# Nanobody swaps against a streptococcal DUF5067 protein

The target is a DUF5067 domain-containing protein from Streptococcus.

Target sequence: MIELGKKLVKEHPEDGKQGEITLYYTGSTYTLNQQEYVVFMLVNKTTTNIDHDAEFKLNWSYDGQSIYQNQLVEYSISENGKLPTQSATIFLLPLTSEQSSIVEKISDETKMSLSITDIMMK

Starting nanobody, numbered sequentially rather than by an antibody scheme: QVQLVESGGGLVQPGGSLRLSCAASGFTSGHLFQTWVRQAPGKGPEWIATILRLGTTFYADSTKGRFTISRDNAKNTLYLQMTSLKPEDTALYYCARYTLSADTPEPLEYRGPGTQVTVSS

The predicted pose of the binder on its target:
């Protein structure tokens, strides 16, 4: 397991970065019990460990089609583990059928807009 | 049987360059991402670089600008190009491939035995 460290900052939504905290689309989805999930990687390049539950808002679109819009997301330490400095973790979110159909079209990263904002430690 | 095998390590002088390779075989399904990790004697593992399924790369701060991760999907091979090597880069370097289990959303890690890089004058 590879771990990277943490610091919360408010970010702009252009490429999935939140200062030194960045969310990446891995390029993969995951299906369990007929529920499809998008697979993200959350990367902490800050100097601060993420040692507490957090929440943030997520925006993700492809080619002008919104997949998530101001989606409130919770990062639970009990479910995901702590996220130390210079760490990355896998982070899954459920997709509806409509969202899944947009995700299936993703092949050109320059048409993708992915960002997190309003990061708050609880 | 799945296998990852690293090669290309060795003894090199400070300021030198090496290219590491990681050949994969036996994998029948896709992967989420591939990484390079290093471990010096008496220290914990240190993540170096990651490449995602669609080609996005990102790097640890300690090696950013000096190391480049890349891959050749046709050869099922991952690379780490290292330049401007320093004595602090001396470590066992290994690659890892991550997949998701069919039954739970927990990452599965497959990793090779590693290749030794020694930077010494």

Every structure and binding outcome here comes from computation, with no experimental measurement behind it.

## Mutant 1

Q: In the starting design, the first template, CDR3 residue Tyr98 rests against target Ile2. What happens with proline in place of Tyr98?

A: The modelled interaction gets weaker, and no reliable binding arrangement emerges. Proline removes the aromatic ring and a backbone hydrogen-bond donor, so it may distort the base of CDR3.

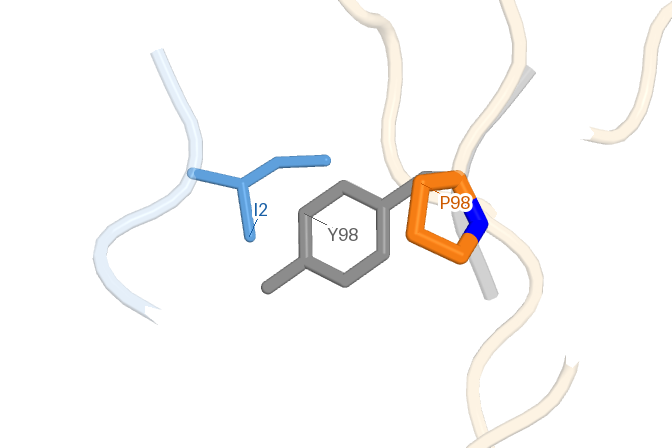
Proline (orange) in place of Tyr98 (gray), beside target Ile2 (blue). Here and below, any dashes link polar atoms that lie close in one sampled model; the text follows the consensus of the predictions, so the two can differ.

## Mutant 2

Q: The backbone of Thr104 in CDR3 hydrogen-bonds to target Tyr30. How does serine in place of Thr104 fare?

A: Predicted affinity increases, and this mutant becomes the template. Serine keeps the backbone bond, while binder Asp61 gains a salt bridge to target Lys45. Losing the methyl group may let the loop settle more easily, though the local contacts do not explain the gain.

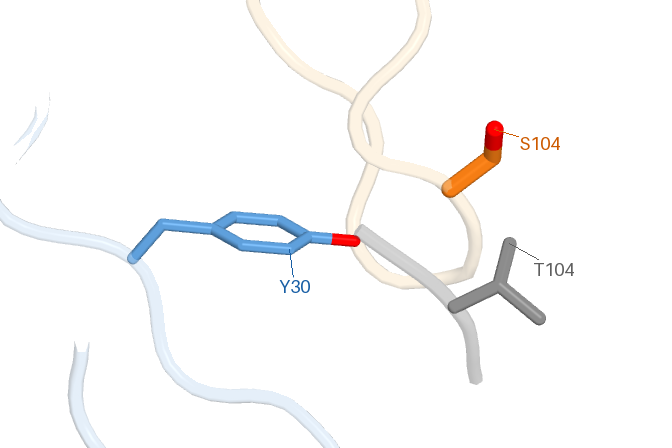
Serine in place of Thr104, with target Tyr30.

## Mutant 3

Q: Arg53 in CDR2 pairs backbone to backbone with target Thr26, lies against Gly27, and hydrogen-bonds to Ser28 and the Gly27 backbone. What follows from valine in place of Arg53?

A: It comes out behind in the prediction. The nanobody shifts, and Val53 only grazes Thr26 and Ser28. Binder Leu52, Asp61 and Pro107 lose their contacts with target Tyr24, Lys45 and Ile2, respectively. Arginine's hydrogen bonds may help position this template.

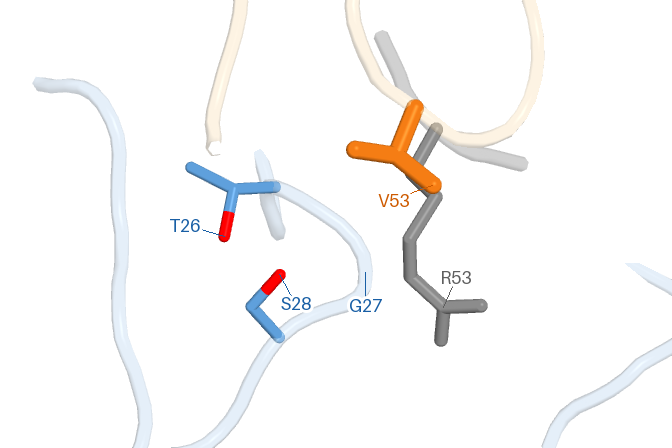
Valine in place of Arg53, with target Thr26, Gly27 and Ser28.

## Mutant 4

Q: What about lysine in place of Arg53, facing the same target loop from Thr26 to Ser28?

A: Predicted affinity is about the same, and the template keeps arginine. Lysine preserves the Thr26 backbone pairing and Gly27 packing but drops the other hydrogen bonds, which therefore seem dispensable here. Binder Trp47 picks up target Lys7, while binder Leu52 leaves Thr26 and the links to target Lys45 disappear.

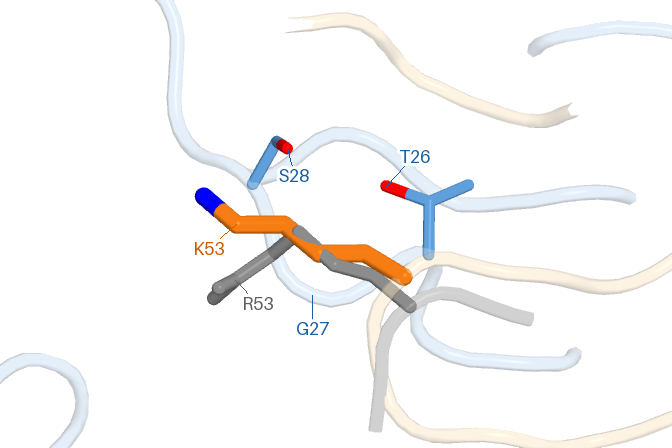
Lysine in place of Arg53, with target Thr26, Gly27 and Ser28.

## Mutant 5

Q: Binder Arg53 holds that target loop, and Pro107 in CDR3 touches target Ile2. What does valine in place of Arg53 do together with leucine in place of Pro107?

A: The modelled interaction gets stronger, and both swaps enter the template. In a shifted pose, Val53 keeps the Thr26 pairing and Gly27 packing, Leu107 meets Ile2, and the backbone of binder His31 bonds to target Ser28. Binder Leu52 leaves target Tyr24, and the links to target Lys45 go.

Valine alone fell behind in mutant 3, so Leu107 makes the difference. A longer, more flexible hydrophobic residue may fit better beside Ile2.

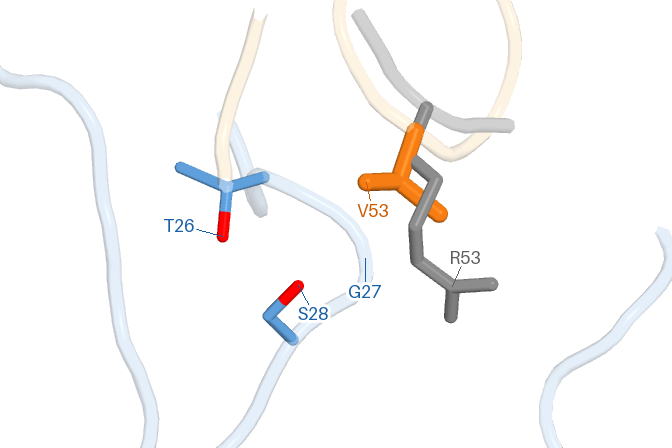
Valine in place of Arg53 in the double mutant, with target Thr26, Gly27 and Ser28.

## Mutant 6

Q: Leu100 in CDR3 nestles among target Tyr30, Val39 and Leu92. What is the effect of aspartate in place of Leu100?

A: Predicted affinity is far lower, and the nanobody cannot be placed with confidence. The likely cause is a charge pushed into a hydrophobic patch, where it would shed water with little compensation.

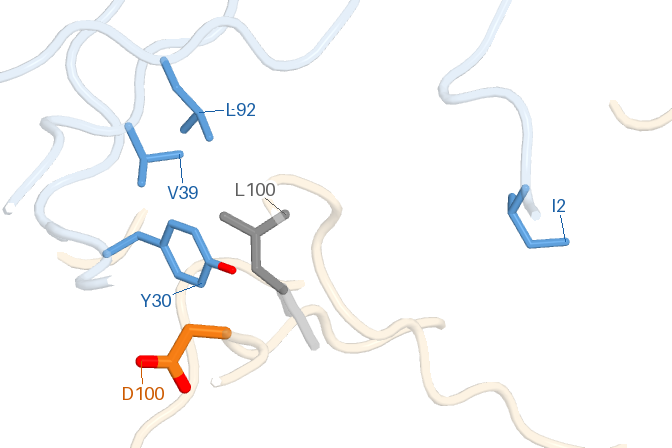
Aspartate in place of Leu100, with target Ile2, Tyr30, Val39 and Leu92.

## Mutant 7

Q: Binder Leu32 in CDR1 contacts target Val39 and Ile90, while binder Leu107 contacts target Ile2. How does asparagine in place of Leu32 fare alongside phenylalanine in place of Leu107?

A: The pair comes out far behind in the prediction. Asn32 merely brushes target Ser28, and Phe107 lies on target Leu4 and Ile90. The pose moves, adding contacts from binder Gly30 and Val53 to the target loop. Lost hydrophobic packing, the bulkier ring or both could be responsible.

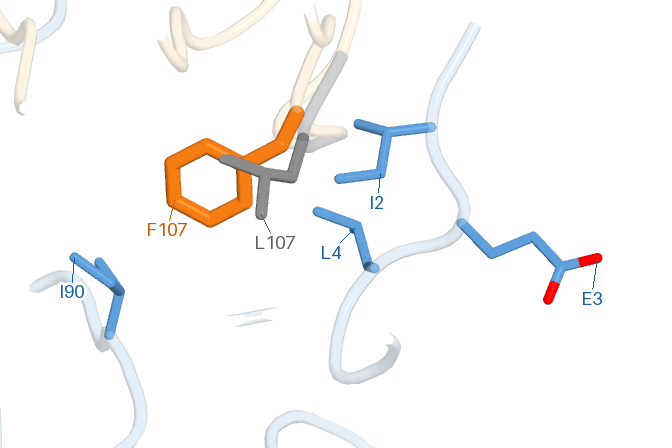
Phenylalanine in place of Leu107, with target Ile2, Glu3, Leu4 and Ile90.

## Mutant 8

Q: Ser101 in CDR3 uses its backbone to hydrogen-bond with target Tyr30. What happens with proline in place of Ser101?

A: Predicted affinity decreases. The bond survives, so that contact does not explain the loss. The nanobody does reposition, perhaps because proline restricts the shapes CDR3 can take.

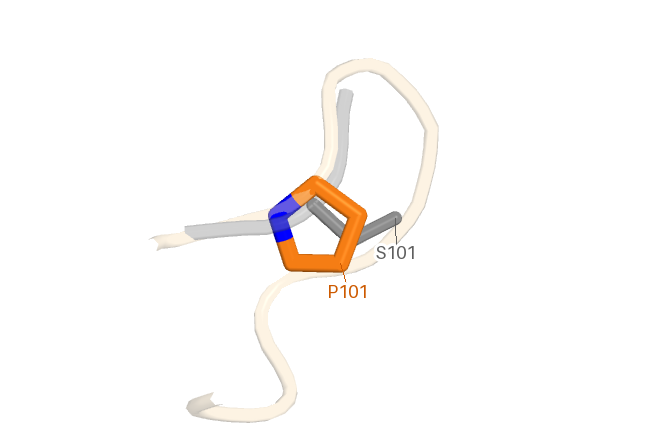
Proline in place of Ser101, with no target residue near enough to be drawn.

## Mutant 9

Q: Thr56 in CDR2 leans on target Tyr24 and hydrogen-bonds to target Glu109. What does serine in place of Thr56 do?

A: The modelled interaction gets weaker. Serine retains the hydrogen bond but loses Tyr24, suggesting that threonine's methyl group supplies useful packing. As the pose changes, binder Trp47 and Phe58 reach target Ile2 and Leu4, respectively, without making up the loss.

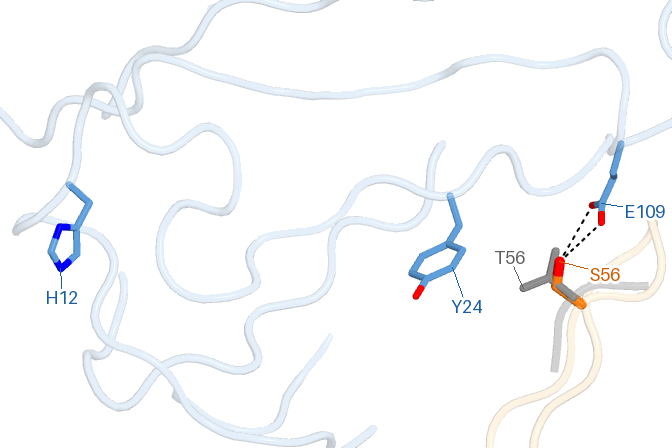
Serine in place of Thr56, with target His12, Tyr24 and Glu109.

## Mutant 10

Q: Asp103 in CDR3 only skims target Tyr30 and Leu32. What follows from glycine in place of Asp103?

A: The mutant comes out roughly level in the prediction, and aspartate stays in the template. Glycine makes the same faint contacts, so this side chain probably contributes little. Elsewhere, binder Asp61 approaches the like-charged target Glu14.

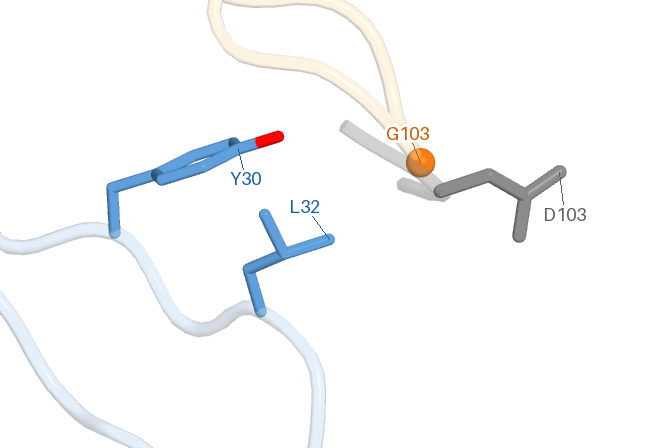
Glycine in place of Asp103, with target Tyr30 and Leu32.

## Mutant 11

Q: Binder Leu32 sits against target Val39 and Ile90. How does valine in place of Leu32 compare?

A: Predicted affinity is higher, and Val32 joins the template. It keeps Val39 and trades Ile90 for target Thr26, while binder Trp47 gains target Lys7. The shorter side chain may fit more snugly while keeping the contact hydrophobic.

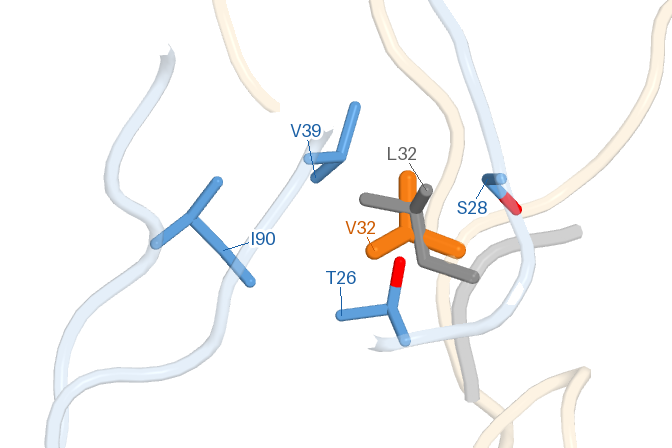
Valine in place of binder Leu32, with target Thr26, Ser28, Val39 and Ile90.

## Mutant 12

Q: Phe58 in CDR2 presses against target Tyr24. What is the effect of tyrosine in place of Phe58?

A: Predicted affinity decreases sharply. Tyr58 still meets Tyr24 and adds target Leu8, while binder Leu54 loses target Gly27. These changes hardly explain so large a drop. One possibility is that the added hydroxyl is buried without a hydrogen-bond partner.

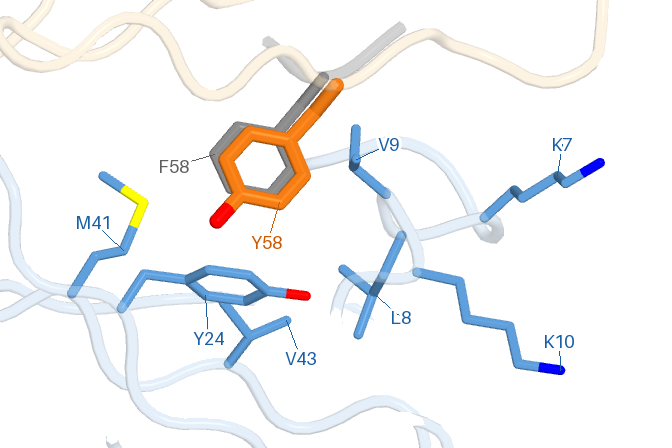
Tyrosine in place of Phe58, with target residues including Leu8, Tyr24, Met41 and Val43.

## Mutant 13

Q: Binder Tyr98 now just grazes target Leu4, and binder Glu109 has no consistent target contact. What happens with arginine in place of Tyr98 and tyrosine in place of Glu109?

A: This mutant comes out behind in the prediction. Arg98 forms a salt bridge with target Glu11, and Tyr109 finds no lasting partner. Binder Trp47 slides from target Lys7 and Leu8 to Pro13, and binder Phe58 reaches target Pro13 and Asp15. The displacement may cost more than the salt bridge returns, though neither swap can be singled out.

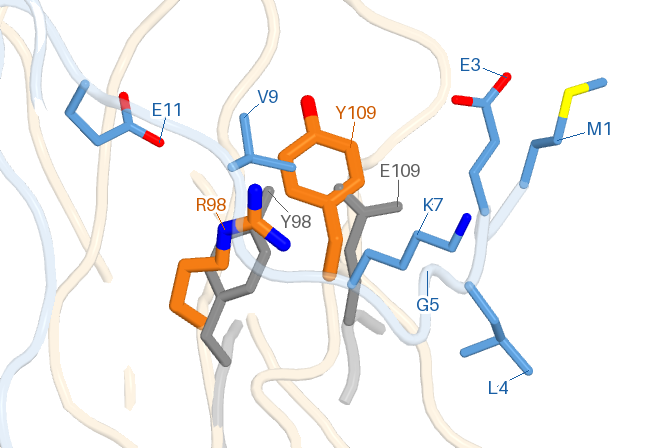
Arginine in place of Tyr98 and tyrosine in place of binder Glu109, with target residues including Leu4, Lys7 and Glu11.

## Mutant 14

Q: Pro105 in CDR3 lies against target Tyr30. How does leucine in place of Pro105 fare?

A: Predicted affinity is lower. Leucine keeps Tyr30 and also reaches target Leu32 and Leu92, but the pose changes. Proline's rigidity may shape the loop in a way that matters more than extra hydrophobic contact.

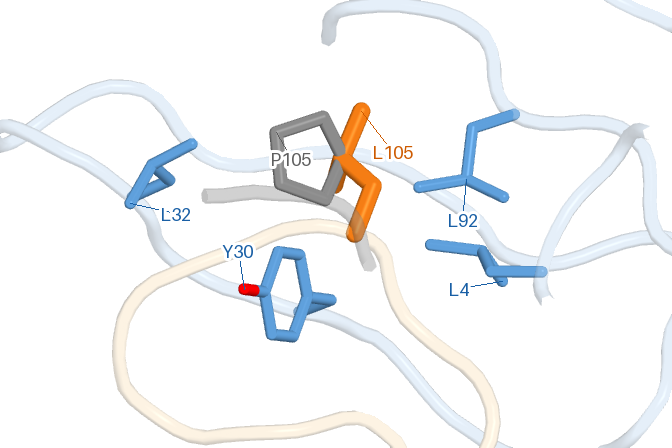
Leucine in place of Pro105, with target Leu4, Tyr30, Leu32 and Leu92.

## Mutant 15

Q: Binder Val53 pairs with the target Thr26 backbone and touches Gly27, while binder Tyr98 brushes target Leu4. What follows from serine in place of Val53 plus valine in place of Tyr98?

A: The modelled interaction gets weaker. Ser53 preserves the old contacts, and Val98 has no stable contact with the target. So little changes that the cause is unclear, and either swap might reduce support for its loop.

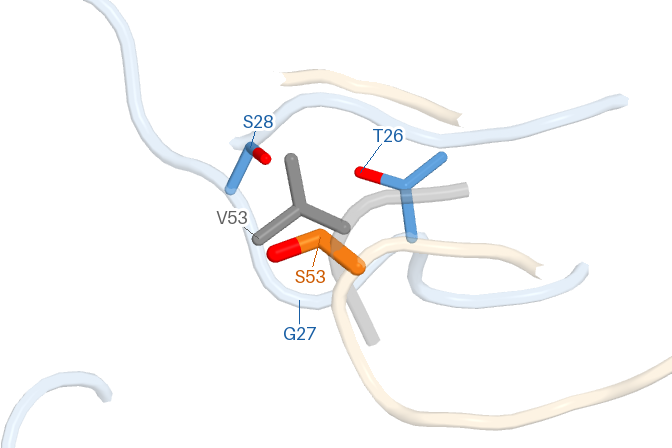
Serine in place of Val53, with target Thr26, Gly27 and Ser28.

## Mutant 16

Q: In the template carrying Val32, binder Leu100 contacts target Tyr30 and Val39. What does aspartate in place of Leu100 do in this setting?

A: Predicted affinity decreases steeply, as in mutant 6, again without a dependable pose. The repeat supports the inference that this patch needs a nonpolar partner.

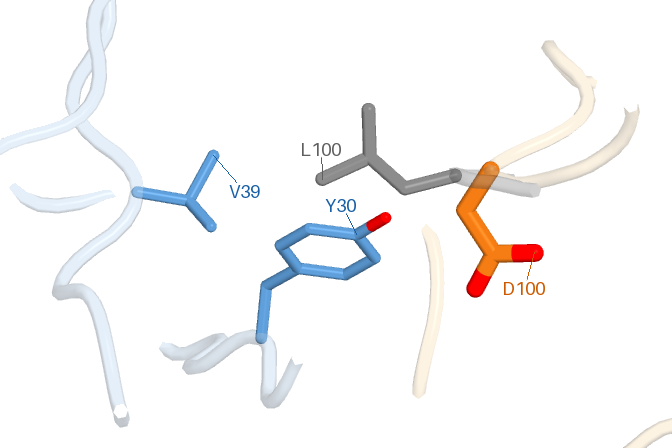
Aspartate in place of Leu100, laid onto the template's pose, with target Tyr30 and Val39.

## Mutant 17

Q: Binder Phe58 rests on target Tyr24. How does leucine in place of Phe58 compare?

A: Leucine comes out behind in the prediction. It still touches Tyr24, but probably cannot match the broad, flat face of a ring. Together with mutant 12, this suggests a preference for an aromatic side chain without a polar tip.

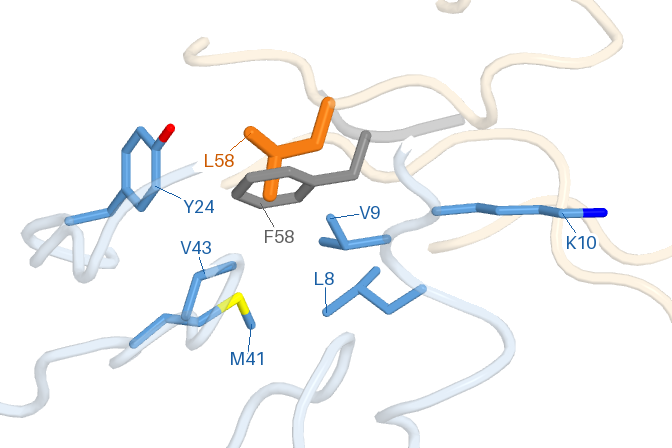
Leucine in place of Phe58, with target residues including Leu8, Tyr24, Met41 and Val43.

## What this target wants

Mutant 11 is the best design overall, with a confidently modelled interface and far higher predicted affinity than the start. It carries valine in place of Leu32, valine in place of Arg53, serine in place of Thr104 and leucine in place of Pro107.

Final sequence: QVQLVESGGGLVQPGGSLRLSCAASGFTSGHVFQTWVRQAPGKGPEWIATILVLGTTFYADSTKGRFTISRDNAKNTLYLQMTSLKPEDTALYYCARYTLSADSPELLEYRGPGTQVTVSS

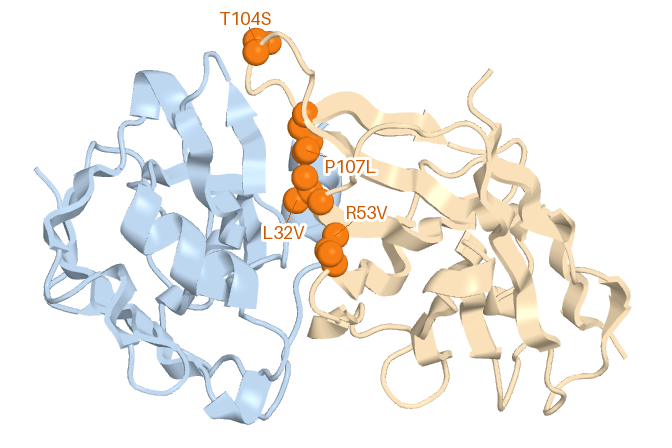
The final complex, with the target pale blue, the binder pale orange and side chains that differ from the start as orange spheres.

The predictions favor well-fitted hydrophobic side chains over the target's strands. Binder Leu100 covers target Tyr30 and Val39, Val32 meets target Thr26 and Val39, and Leu107 reaches target Ile2 and Ile90. Target Tyr24 is best served by phenylalanine at binder position 58 and threonine at 56. Binder Phe33 and Leu52 on target Met41, Trp47 on target Lys7 and Leu8, and a salt bridge from Lys64 to target Glu11 also belong to the interface, although no swap tests them.

Much of the polar recognition uses the binder's backbone: Val53 and Leu54 bond to target Thr26, His31 to target Ser28, and Ser101 and Ser104 to target Tyr30. In CDR3 the predictions prefer serine at 101 and 104 and proline at 105, and accept aspartate or glycine at 103. Valine at 53 is favored in the company of Leu107, but not alone.

They disfavor aspartate at binder position 100 and tyrosine at 58 strongly, as well as Asn32 combined with Phe107. Proline at 98 or 101, serine at 56 and leucine at 58 or 105 also lower predicted affinity, even where they bring new contacts.